The target is a nucleotidyltransferase from Methanosarcina: MSDREAGDYIEDILNAMLDIEEFTAEYSYDRFINDRKTQYAVIRAIEIIGEASKNVPAKIREKYRHIPWRDMATMRDRLIHGYFGVDPIIVWDTIKQDIPPLIPMFRSILAEME

The starting binder is a 124-residue nanobody: QVQLVESGGGLVQAGDSLTLSCAASGRYASYYPMGWFRQHPGKEREFVASIRNLLGITYYADSVKGRFTISRDDVKNMVYLQMNSLKPEDTAVYYCAAVRPGRNVQTASDYDYWGQGTQVTVSS

Folding the sequences together gives this model.
């Protein structure tokens, strides 16, 4: 796969993470748990991250071993499928604690591919 | 309603390695960030390492960075602390702990569930 095609998947991941930040900008936890539309949008963004992560070539994944590629690829299923009741605090914790540290890493990967 | 059971403590010599294990059970246990803390005689519990559940992001106290490795087995619901190059200063009771989502993973007072502790003694 060409570097340009791999870059498309990396960009899809980054944009989905940035969408999560935009969708939940200035939200409190209380606002988030009462906004089902935003919860669904966040879940869709997580799906995009997972699918794009599966398509990143092994060559790129091996070059950037510090990225949790496998966990990103399975995140939606582990997060949403394990949602055995309605507990949006777990989704909230993920988007506020797990996703933000990845954004600068993905910006760096894209910059190196240009 | 999370139950935590530590194992693997013991007496070792300086420079040795030791692996601590923590078995977690209970509702939502697989979603809780988990950590290791230690308590030296006469002192407060201090942060050692923590690991987030989903993406496995890890945090380490400066005093153990490069020597200790925290890891997680989601299938077995286990958290491990690999301790290499042990020093007498590492002698302490080590506690496994779990924190509800949305809390600080490096601050002892934020942790909701604690194990009984396991003694690690490093002789010179």
């Amino acid at each position: 796969m060409s570097d340009r095609e791999a870059g498309d998947y990396i960009e899809d991941i980054l944009n989905a993470m940035l969408d999560i930040e935009e969708f939940t900008a200035e939200y409190s936890y209380d606002r988030f748990i009462n906004d089902r539309k935003t919860q669904y949008a966040v879940i869709r963004a997580i799906e995009i991250i997972g699918e794009a992560s599966k398509n990143v070539p092994a060559k790129i994944r091996e070059k950037y071993r510090h990225i949790p590629w496998r966990d990103m690829a399975t995140m939606r299923d582990r997060l949403i499928h394990g949602y055995f009741g309605v507990d949006p605090i777990i989704v909230w914790d993920t988007i506020k604690q797990d996703i933000p540290p990845l954004i600068p890493m993905f910006r760096s990967i894209l910059a190196e591919m240009e | 309603q999370v139950q935590l059971v530590e194992s693997g403590g013991g007496l070792v010599q300086a420079g040795d390695s030791l692996t601590l294990s923590c078995a977690a059970s209970g509702r939502y246990a697989s979603y809780y960030p988990m950590g290791w803390f230690r308590q030296h005689p006469g002192k407060e519990r201090e942060f050692v390492a923590s690991i987030r559940n989903l993406l496995g992001i890890t945090y380490y106290a400066d005093s153990v960075k490069g020597r200790f490795t925290i890891s997680r087995d989601d299938v077995k619901n286990m958290v491990y602390l690999q301790m290499n190059s042990l020093k007498p200063e590492d002698t302490a009771v080590y506690y496994c702990a779990a924190v509800r989502p949305g809390r600080n993973v490096q601050t002892a007072s934020d942790y909701d569930y604690w194990g009984q502790g396991t003694q690690v003694t490093v002789s010179s």

Residues are numbered sequentially along each chain, not by an antibody scheme. The structures and binding effects here were all computed, and nothing was measured in a lab.

The site was a mostly helical surface of the target, where hydrophobic Met72, Met75, Leu79 and Ile90 lay among acidic Asp71, Asp93 and Asp98 and basic Arg78. The nanobody's CDR2 loop (including positions 52 to 57) made most of the starting contacts, with CDR1 (28 to 33) and CDR3 (around 101) alongside. Substitutions always refer to the binder, and each variant was built on, and compared with, the best design so far.

The first variant was Tyr28Lys/Arg52Gly/Gly56Arg/Pro101Met. Arg52 had formed salt bridges with target Asp93 and Asp98, and Pro101 had rested on that Asp93, while Tyr28 and Gly56 only grazed the target. Predicted binding went down. No reliable pose emerged, and the lost salt bridges were a plausible cause.

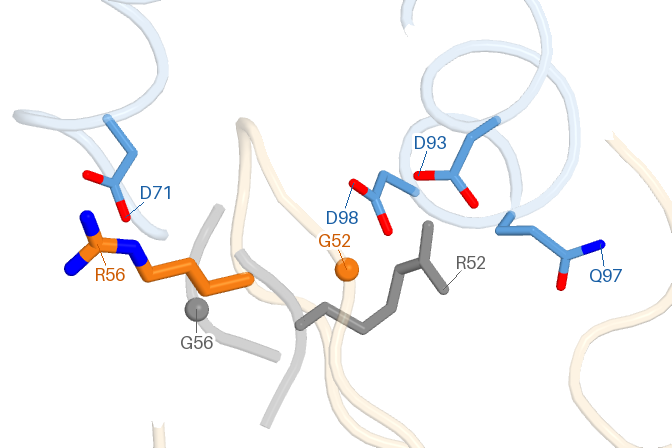
Arg52Gly and Gly56Arg near target Asp71, Asp93 and Asp98, with old side chains gray, new ones orange and target residues blue. Here and below, any dashes link polar atoms that lie close in one sampled model; the discussion ignores those that don't recur across predictions.

Leu55Ile/Ile57Leu/Pro101Ile/Gly102Arg changed two loops. Leu55 had nestled against target Asp71, Met72, Met75 and Asp98, and Ile57 against target Asp98 and Pro101. Both CDR3 residues had touched target Asp93. This binder was predicted to bind far less tightly. It could not be placed confidently, leaving the responsible substitution unknown.

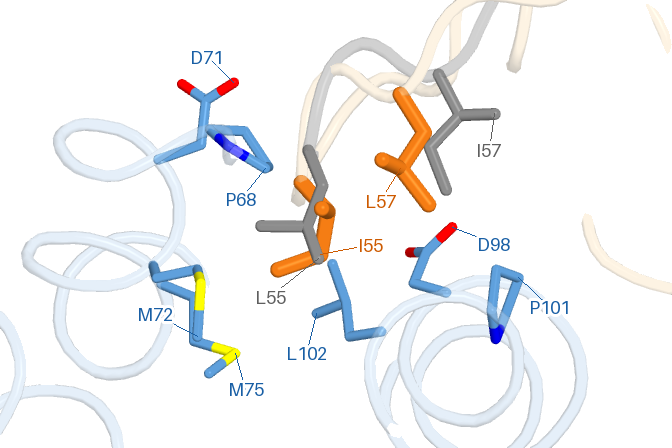
Leu55Ile and Ile57Leu beside target Met72, Met75 and Asp98.

In Tyr31His/Pro33Arg/Asn53Arg/Gly102Ser, the original Tyr31 and Asn53 had hydrogen-bonded to target Arg78, while Pro33 and Gly102 lay by target Asp93. The changes hurt computed binding badly. The pose was uncertain, though an arginine at 53 may have been repelled by the target's Arg78.

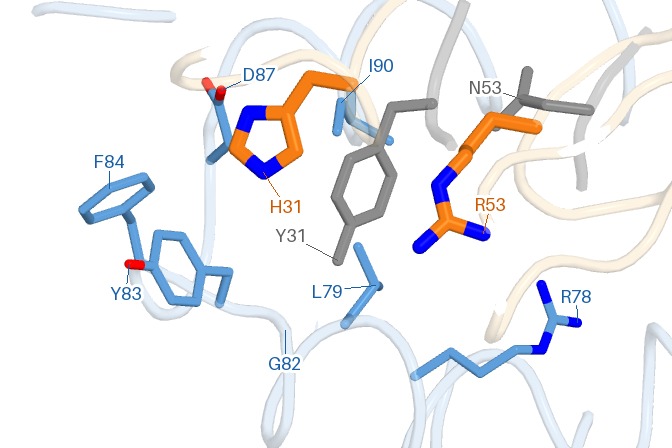
Tyr31His and Asn53Arg near target Arg78, Asp87 and Ile90.

Leu54Val/Gly56Asn stayed within CDR2. Leu54 had packed against target Met75, Arg78, Leu79 and Thr94, and Gly56 had brushed target Asp71. The model judged this a superior binder, and both substitutions were carried forward. Val54 packed less widely but kept a backbone hydrogen bond to target Arg78, while Asn56 gained a hydrogen bond to target Asp71. An amide donor suits a carboxylate, which may explain the gain, although neither change was tested alone.

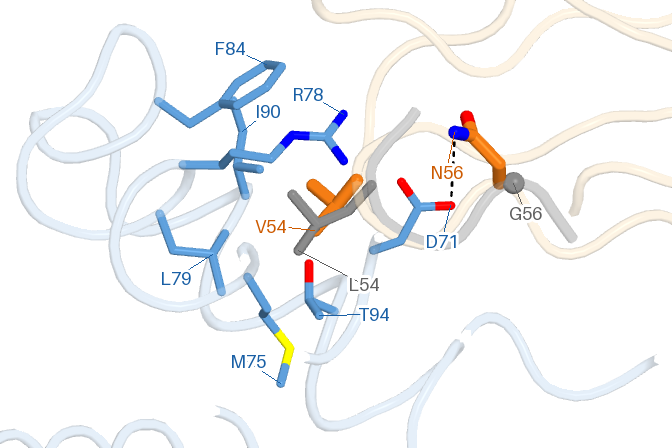
Leu54Val and Gly56Asn with target Asp71, Met75, Arg78 and Leu79.

Arg52Gly/Gly102Leu replaced the salt-bridging arginine and a glycine whose backbone hydrogen-bonded to target Asp93. Modelled binding dropped sharply, with no dependable pose. Glycine could not supply the lost charge, but this pair alone could not settle the cause.

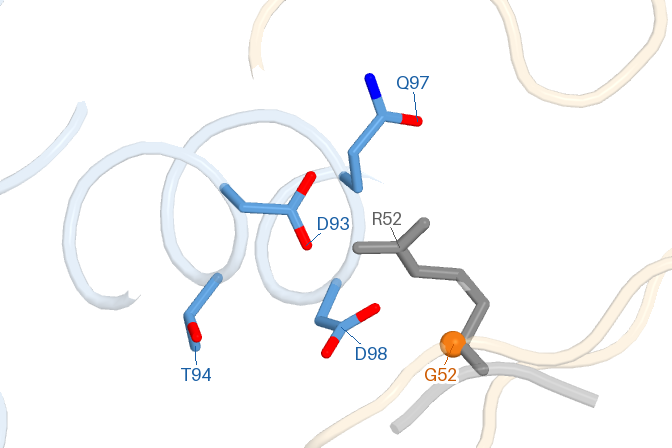
Arg52Gly beside target Asp93, Gln97 and Asp98.

Next came Asn53Tyr/Pro101Gly. Asn53 now only skimmed target Ile90 and Asp93, while Pro101 packed against both. The variant was expected to bind much more weakly and had no clear pose. Trading rigid proline for glycine may have loosened CDR3, or tyrosine may have crowded the interface.

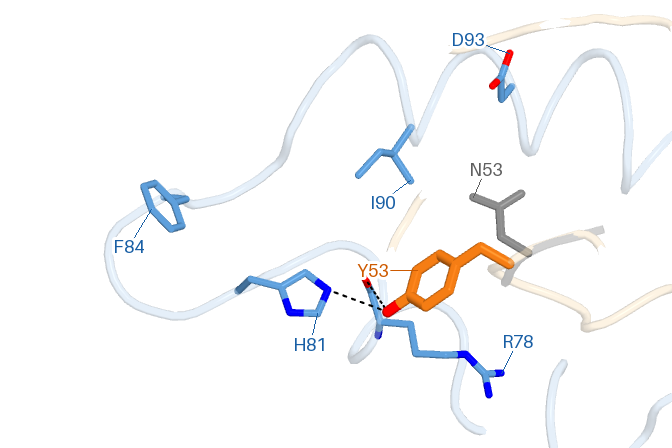
Asn53Tyr near target Arg78, Ile90 and Asp93.

Tyr31Gly/Leu55Phe altered the tyrosine lying on target Ile90 and the leucine against target Met72 and Met75. The pair did heavy damage to predicted binding. No convincing complex formed, perhaps because one change removed packing while the other forced a ring into a leucine-sized space.

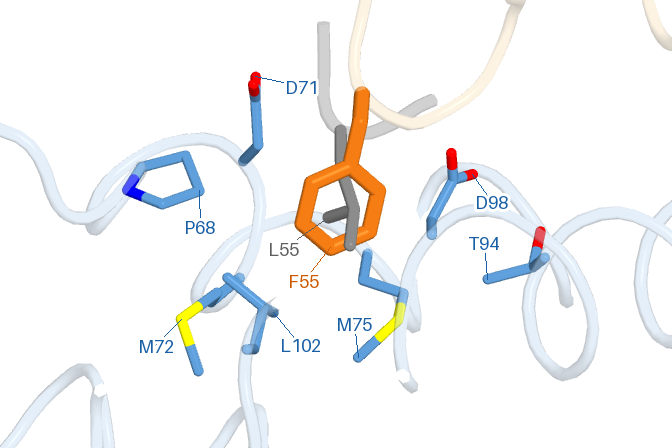
Leu55Phe among target Asp71, Met72, Met75 and Asp98.

Gly102Leu was then tried alone, at a position that had offered only its backbone to target Asp93. It made a better binder in the model and was kept. Leu102 preserved the hydrogen bond and added packing against target Ile89, Trp92 and Asp93, probably covering hydrophobic surface that glycine left bare. This also pointed to Arg52Gly as the problem in the earlier pairing.

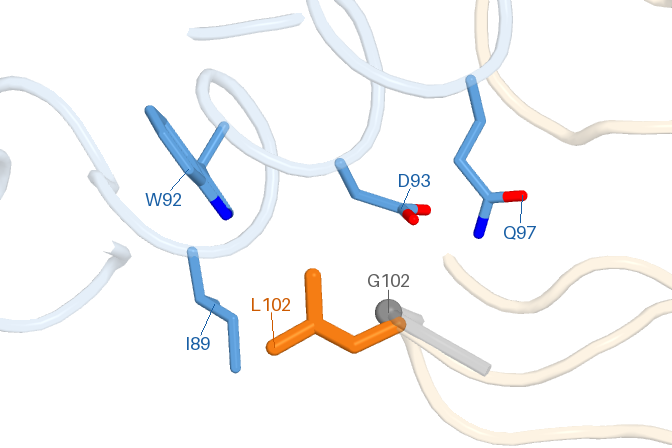
Gly102Leu beside target Ile89, Trp92 and Asp93.

Tyr31Ser/Leu55Tyr replaced Tyr31, by now resting on target His81, and Leu55 at the methionine patch. Computed binding fell steeply. The nanobody took a different pose, with Tyr55 on target Lys96 and Ser31 grazing target Pro101 and Met105. A bulky, partly polar tyrosine may not have fitted the leucine's spot.

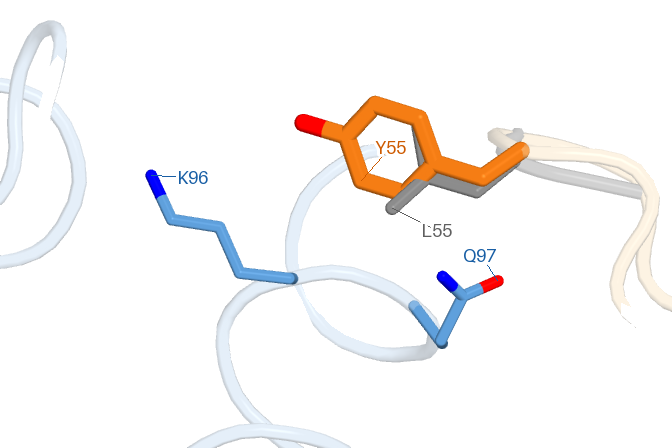
Leu55Tyr with target Lys96 and Gln97, the old binder laid onto the new pose.

Asp112Ala removed a charge from a CDR3 residue with no consistent target contact. The variant was predicted to bind about as tightly, and it was not kept. Ala112 also stayed clear of the target, which likely explains the indifference, though binder Leu102 picked up a contact with target Tyr29.

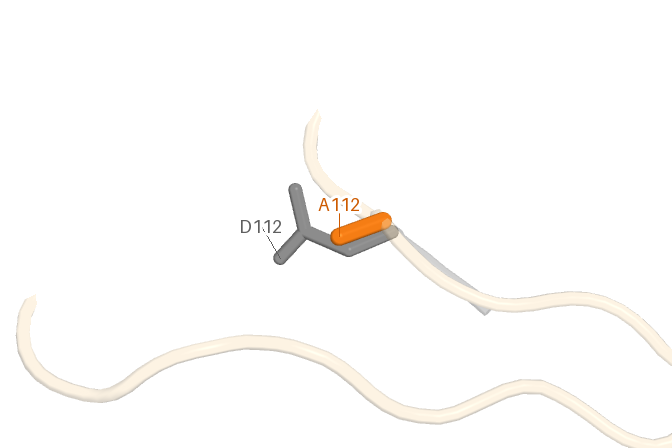
Asp112Ala, with no target residue close enough to draw.

In Tyr28Thr/Tyr31Arg/Val54Ile/Asn56Gly, Tyr28 had lacked a steady partner and Tyr31 had leaned on target His81. Val54 had settled against target Met75, Leu79 and Thr94, and Asn56 had bonded to target Asp71. The set hurt predicted binding. Ile54 packed more widely, but Gly56 lost the hydrogen bond and Arg31 only brushed target His81, Asp87 and Ile90. Binder Arg72 also came close to target Arg78, so charge repulsion and the missing bond may have outweighed the extra packing.

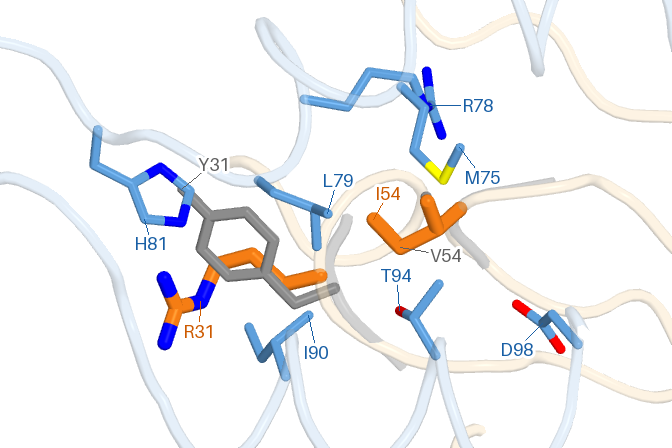
Val54Ile and Tyr31Arg near target Met75, Leu79, His81 and Ile90.

Leu55Phe/Asn56Gly/Leu102Gly/Val105Pro changed both packing leucines, the asparagine bonded to target Asp71, and a valine with no regular contact. The model rated it a far inferior binder and found no trustworthy pose. Disturbing three contact residues at once was probably too much.

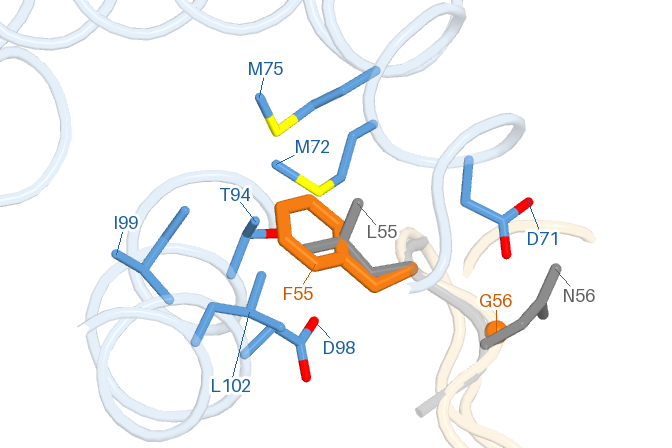
Leu55Phe and Asn56Gly by target Asp71, Met72 and Met75.

Tyr31Pro/Arg52Asp/Leu55Pro/Ile57Tyr replaced the residues on target His81, the aspartate pair and the methionines, along with Ile57, which lay against target Asp98 and Leu102. Predicted binding plunged, and the pose was unresolved. Among several likely problems, Asp52 would have faced two negative charges.

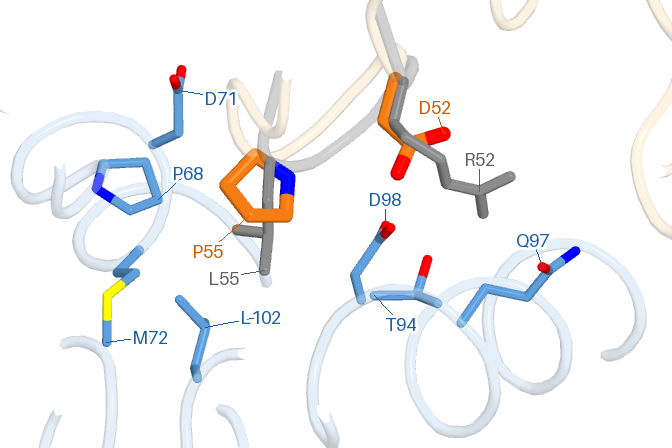
Leu55Pro and Arg52Asp near target Asp71, Met72 and Asp98, the variant laid onto the earlier design's pose.

Tyr31Leu/Arg52Glu/Asn56Gly/Pro101His covered the contacts with target His81, the aspartate pair and Asp71, plus the proline on target Ile89 and Asp93. Much looser binding was predicted, without a credible pose. Glutamate at 52 probably turned attraction into repulsion, though the other changes may have contributed.

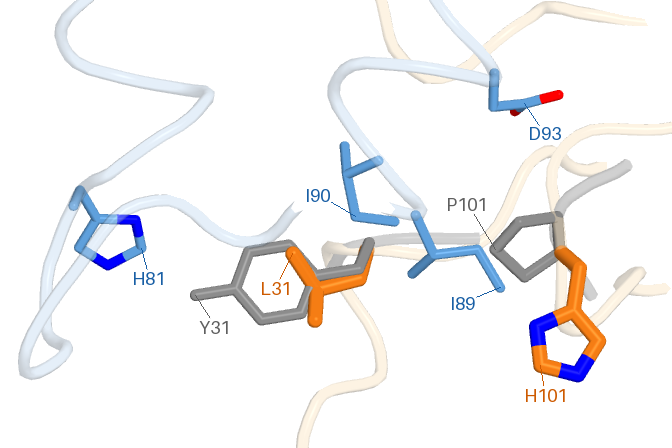
Pro101His and Tyr31Leu near target His81, Ile89 and Asp93, the variant laid onto the earlier design's pose.

Arg52Ser/Leu55Tyr exchanged CDR2's salt-bridging arginine and its leucine on the methionines. This greatly harmed modelled binding, and the nanobody found no firm placement. Serine is short and uncharged, so it was unlikely to hold the target's two aspartates, and tyrosine may have fitted poorly.

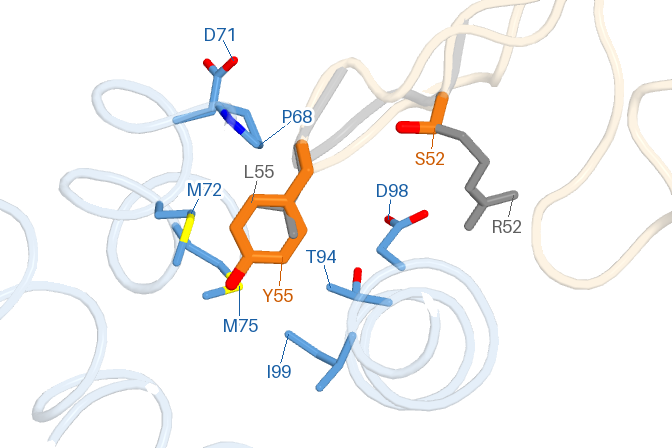
Leu55Tyr and Arg52Ser near target Met72, Met75 and Asp98, the variant laid onto the earlier design's pose.

Leu55Pro changed only the leucine touching target Asp71, Met72, Met75 and Asp98. The result was a much poorer binder by prediction. The pose shifted, leaving Pro55 in faint contact with target Lys96. Proline has less reach and constrains the backbone, so it probably could not reproduce leucine's fit.

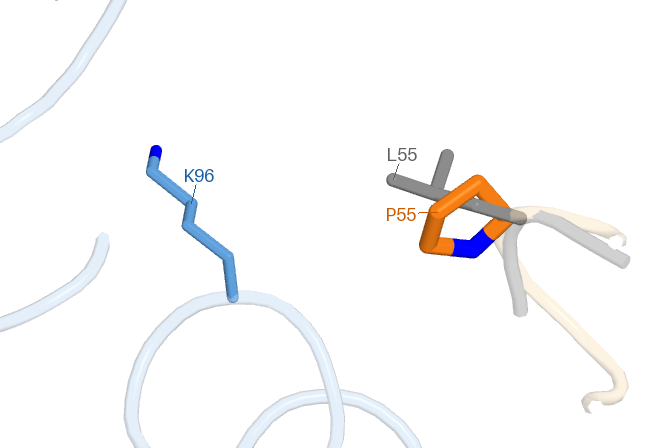
Leu55Pro with target Lys96, the old binder laid onto the new pose.

Asn56Asp swapped the amide that hydrogen-bonded to target Asp71 for a carboxylate of nearly the same shape. Computed binding fell a long way, and no confident pose remained. Charge was the likely reason, since aspartate gives up the side-chain donor and sets one negative group against another.

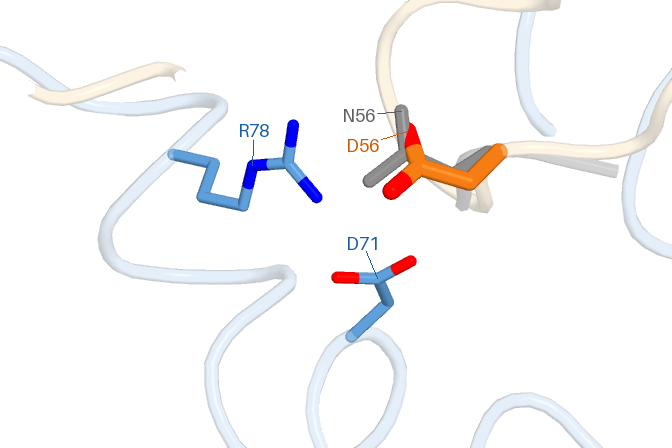
Asn56Asp beside target Asp71 and Arg78.

Tyr31Phe/Arg52Lys/Leu55Phe/Leu102Val kept each residue's broad character at the contacts with target His81, the aspartate pair, the methionines and Trp92, respectively. It was predicted to bind far less tightly. With no reliable pose the cause stayed open, but similar chemistry apparently did not ensure a similar fit.

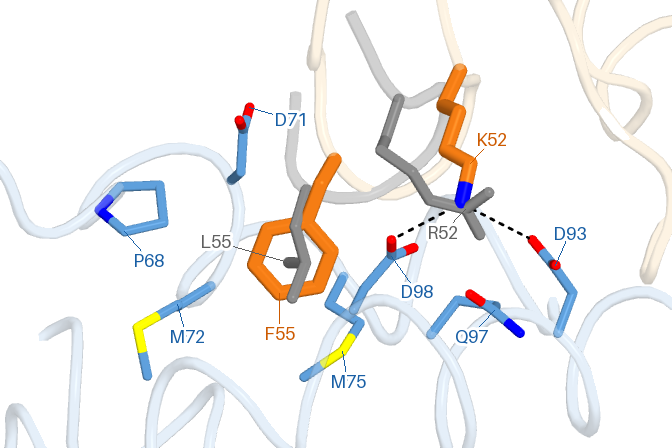
Leu55Phe and Arg52Lys near target Met75, Asp93 and Asp98.

In Tyr28Asp/Tyr31Arg/Arg103Gly/Thr107Val, Tyr31 had packed on target His81 and Arg103 had made a backbone hydrogen bond to target Gln97. The other two had no stable contacts. The set helped predicted binding, and all four were kept. Arg31 formed a salt bridge with target Asp87, Gly103 retained the backbone bond, and Asp28 and Val107 stayed off the interface. The salt bridge was a plausible contributor, but Arg31 had not made it in an earlier variant, so its neighbours may have mattered too.

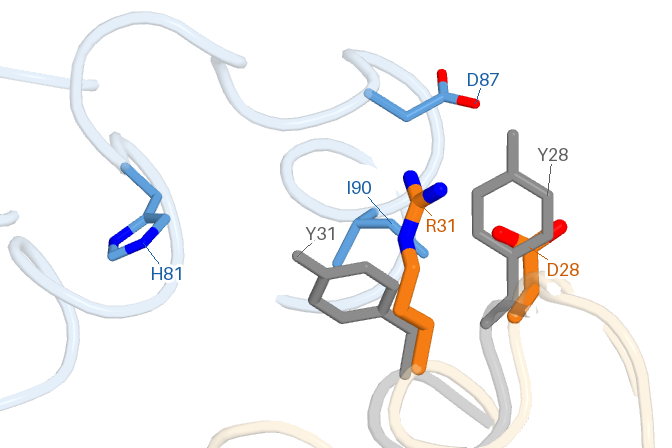
Tyr31Arg and Tyr28Asp near target His81, Asp87 and Ile90.

That variant was the best overall, with a confidently modelled interface and far better predicted binding than the start. It carried Tyr28Asp/Tyr31Arg/Leu54Val/Gly56Asn/Gly102Leu/Arg103Gly/Thr107Val.

Its sequence was: QVQLVESGGGLVQAGDSLTLSCAASGRDASRYPMGWFRQHPGKEREFVASIRNVLNITYYADSVKGRFTISRDDVKNMVYLQMNSLKPEDTAVYYCAAVRPLGNVQVASDYDYWGQGTQVTVSS

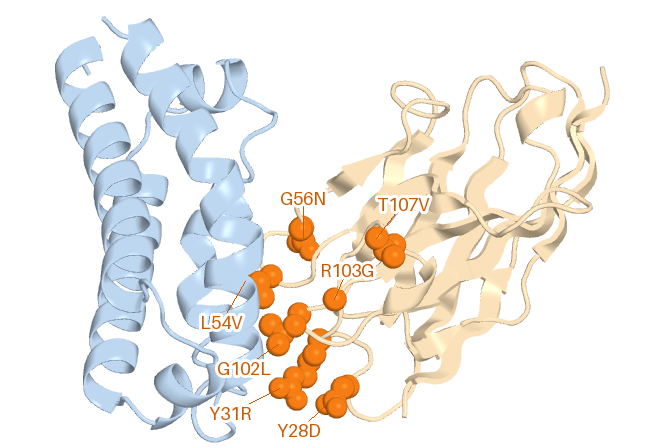
The final complex, with the target pale blue, the binder pale orange and side chains that differ from the start as orange spheres.

For this target, the predictions favor a binder that pairs snug aliphatic packing with partners for the exposed aspartates. In CDR2, that means arginine at 52 for target Asp93 and Asp98, leucine at 55 for target Met72 and Met75, and a neutral donor such as asparagine at 56 for target Asp71, flanked by Val54 and Ile57. In CDR3, they favor Pro101 and a leucine at 102 to cover target Ile89 and Trp92. Backbone hydrogen bonds from 54, 102 and 103 complete the modelled interface, and arginine at 31 can reach target Asp87, although its own contribution was never isolated.

The predictions argue most directly against proline at 55, aspartate at 56 and glycine at 52. Aromatics at 55, other replacements at 52 and changes to binder Pro101 also appeared only in variants with weaker computed binding, though always alongside other substitutions.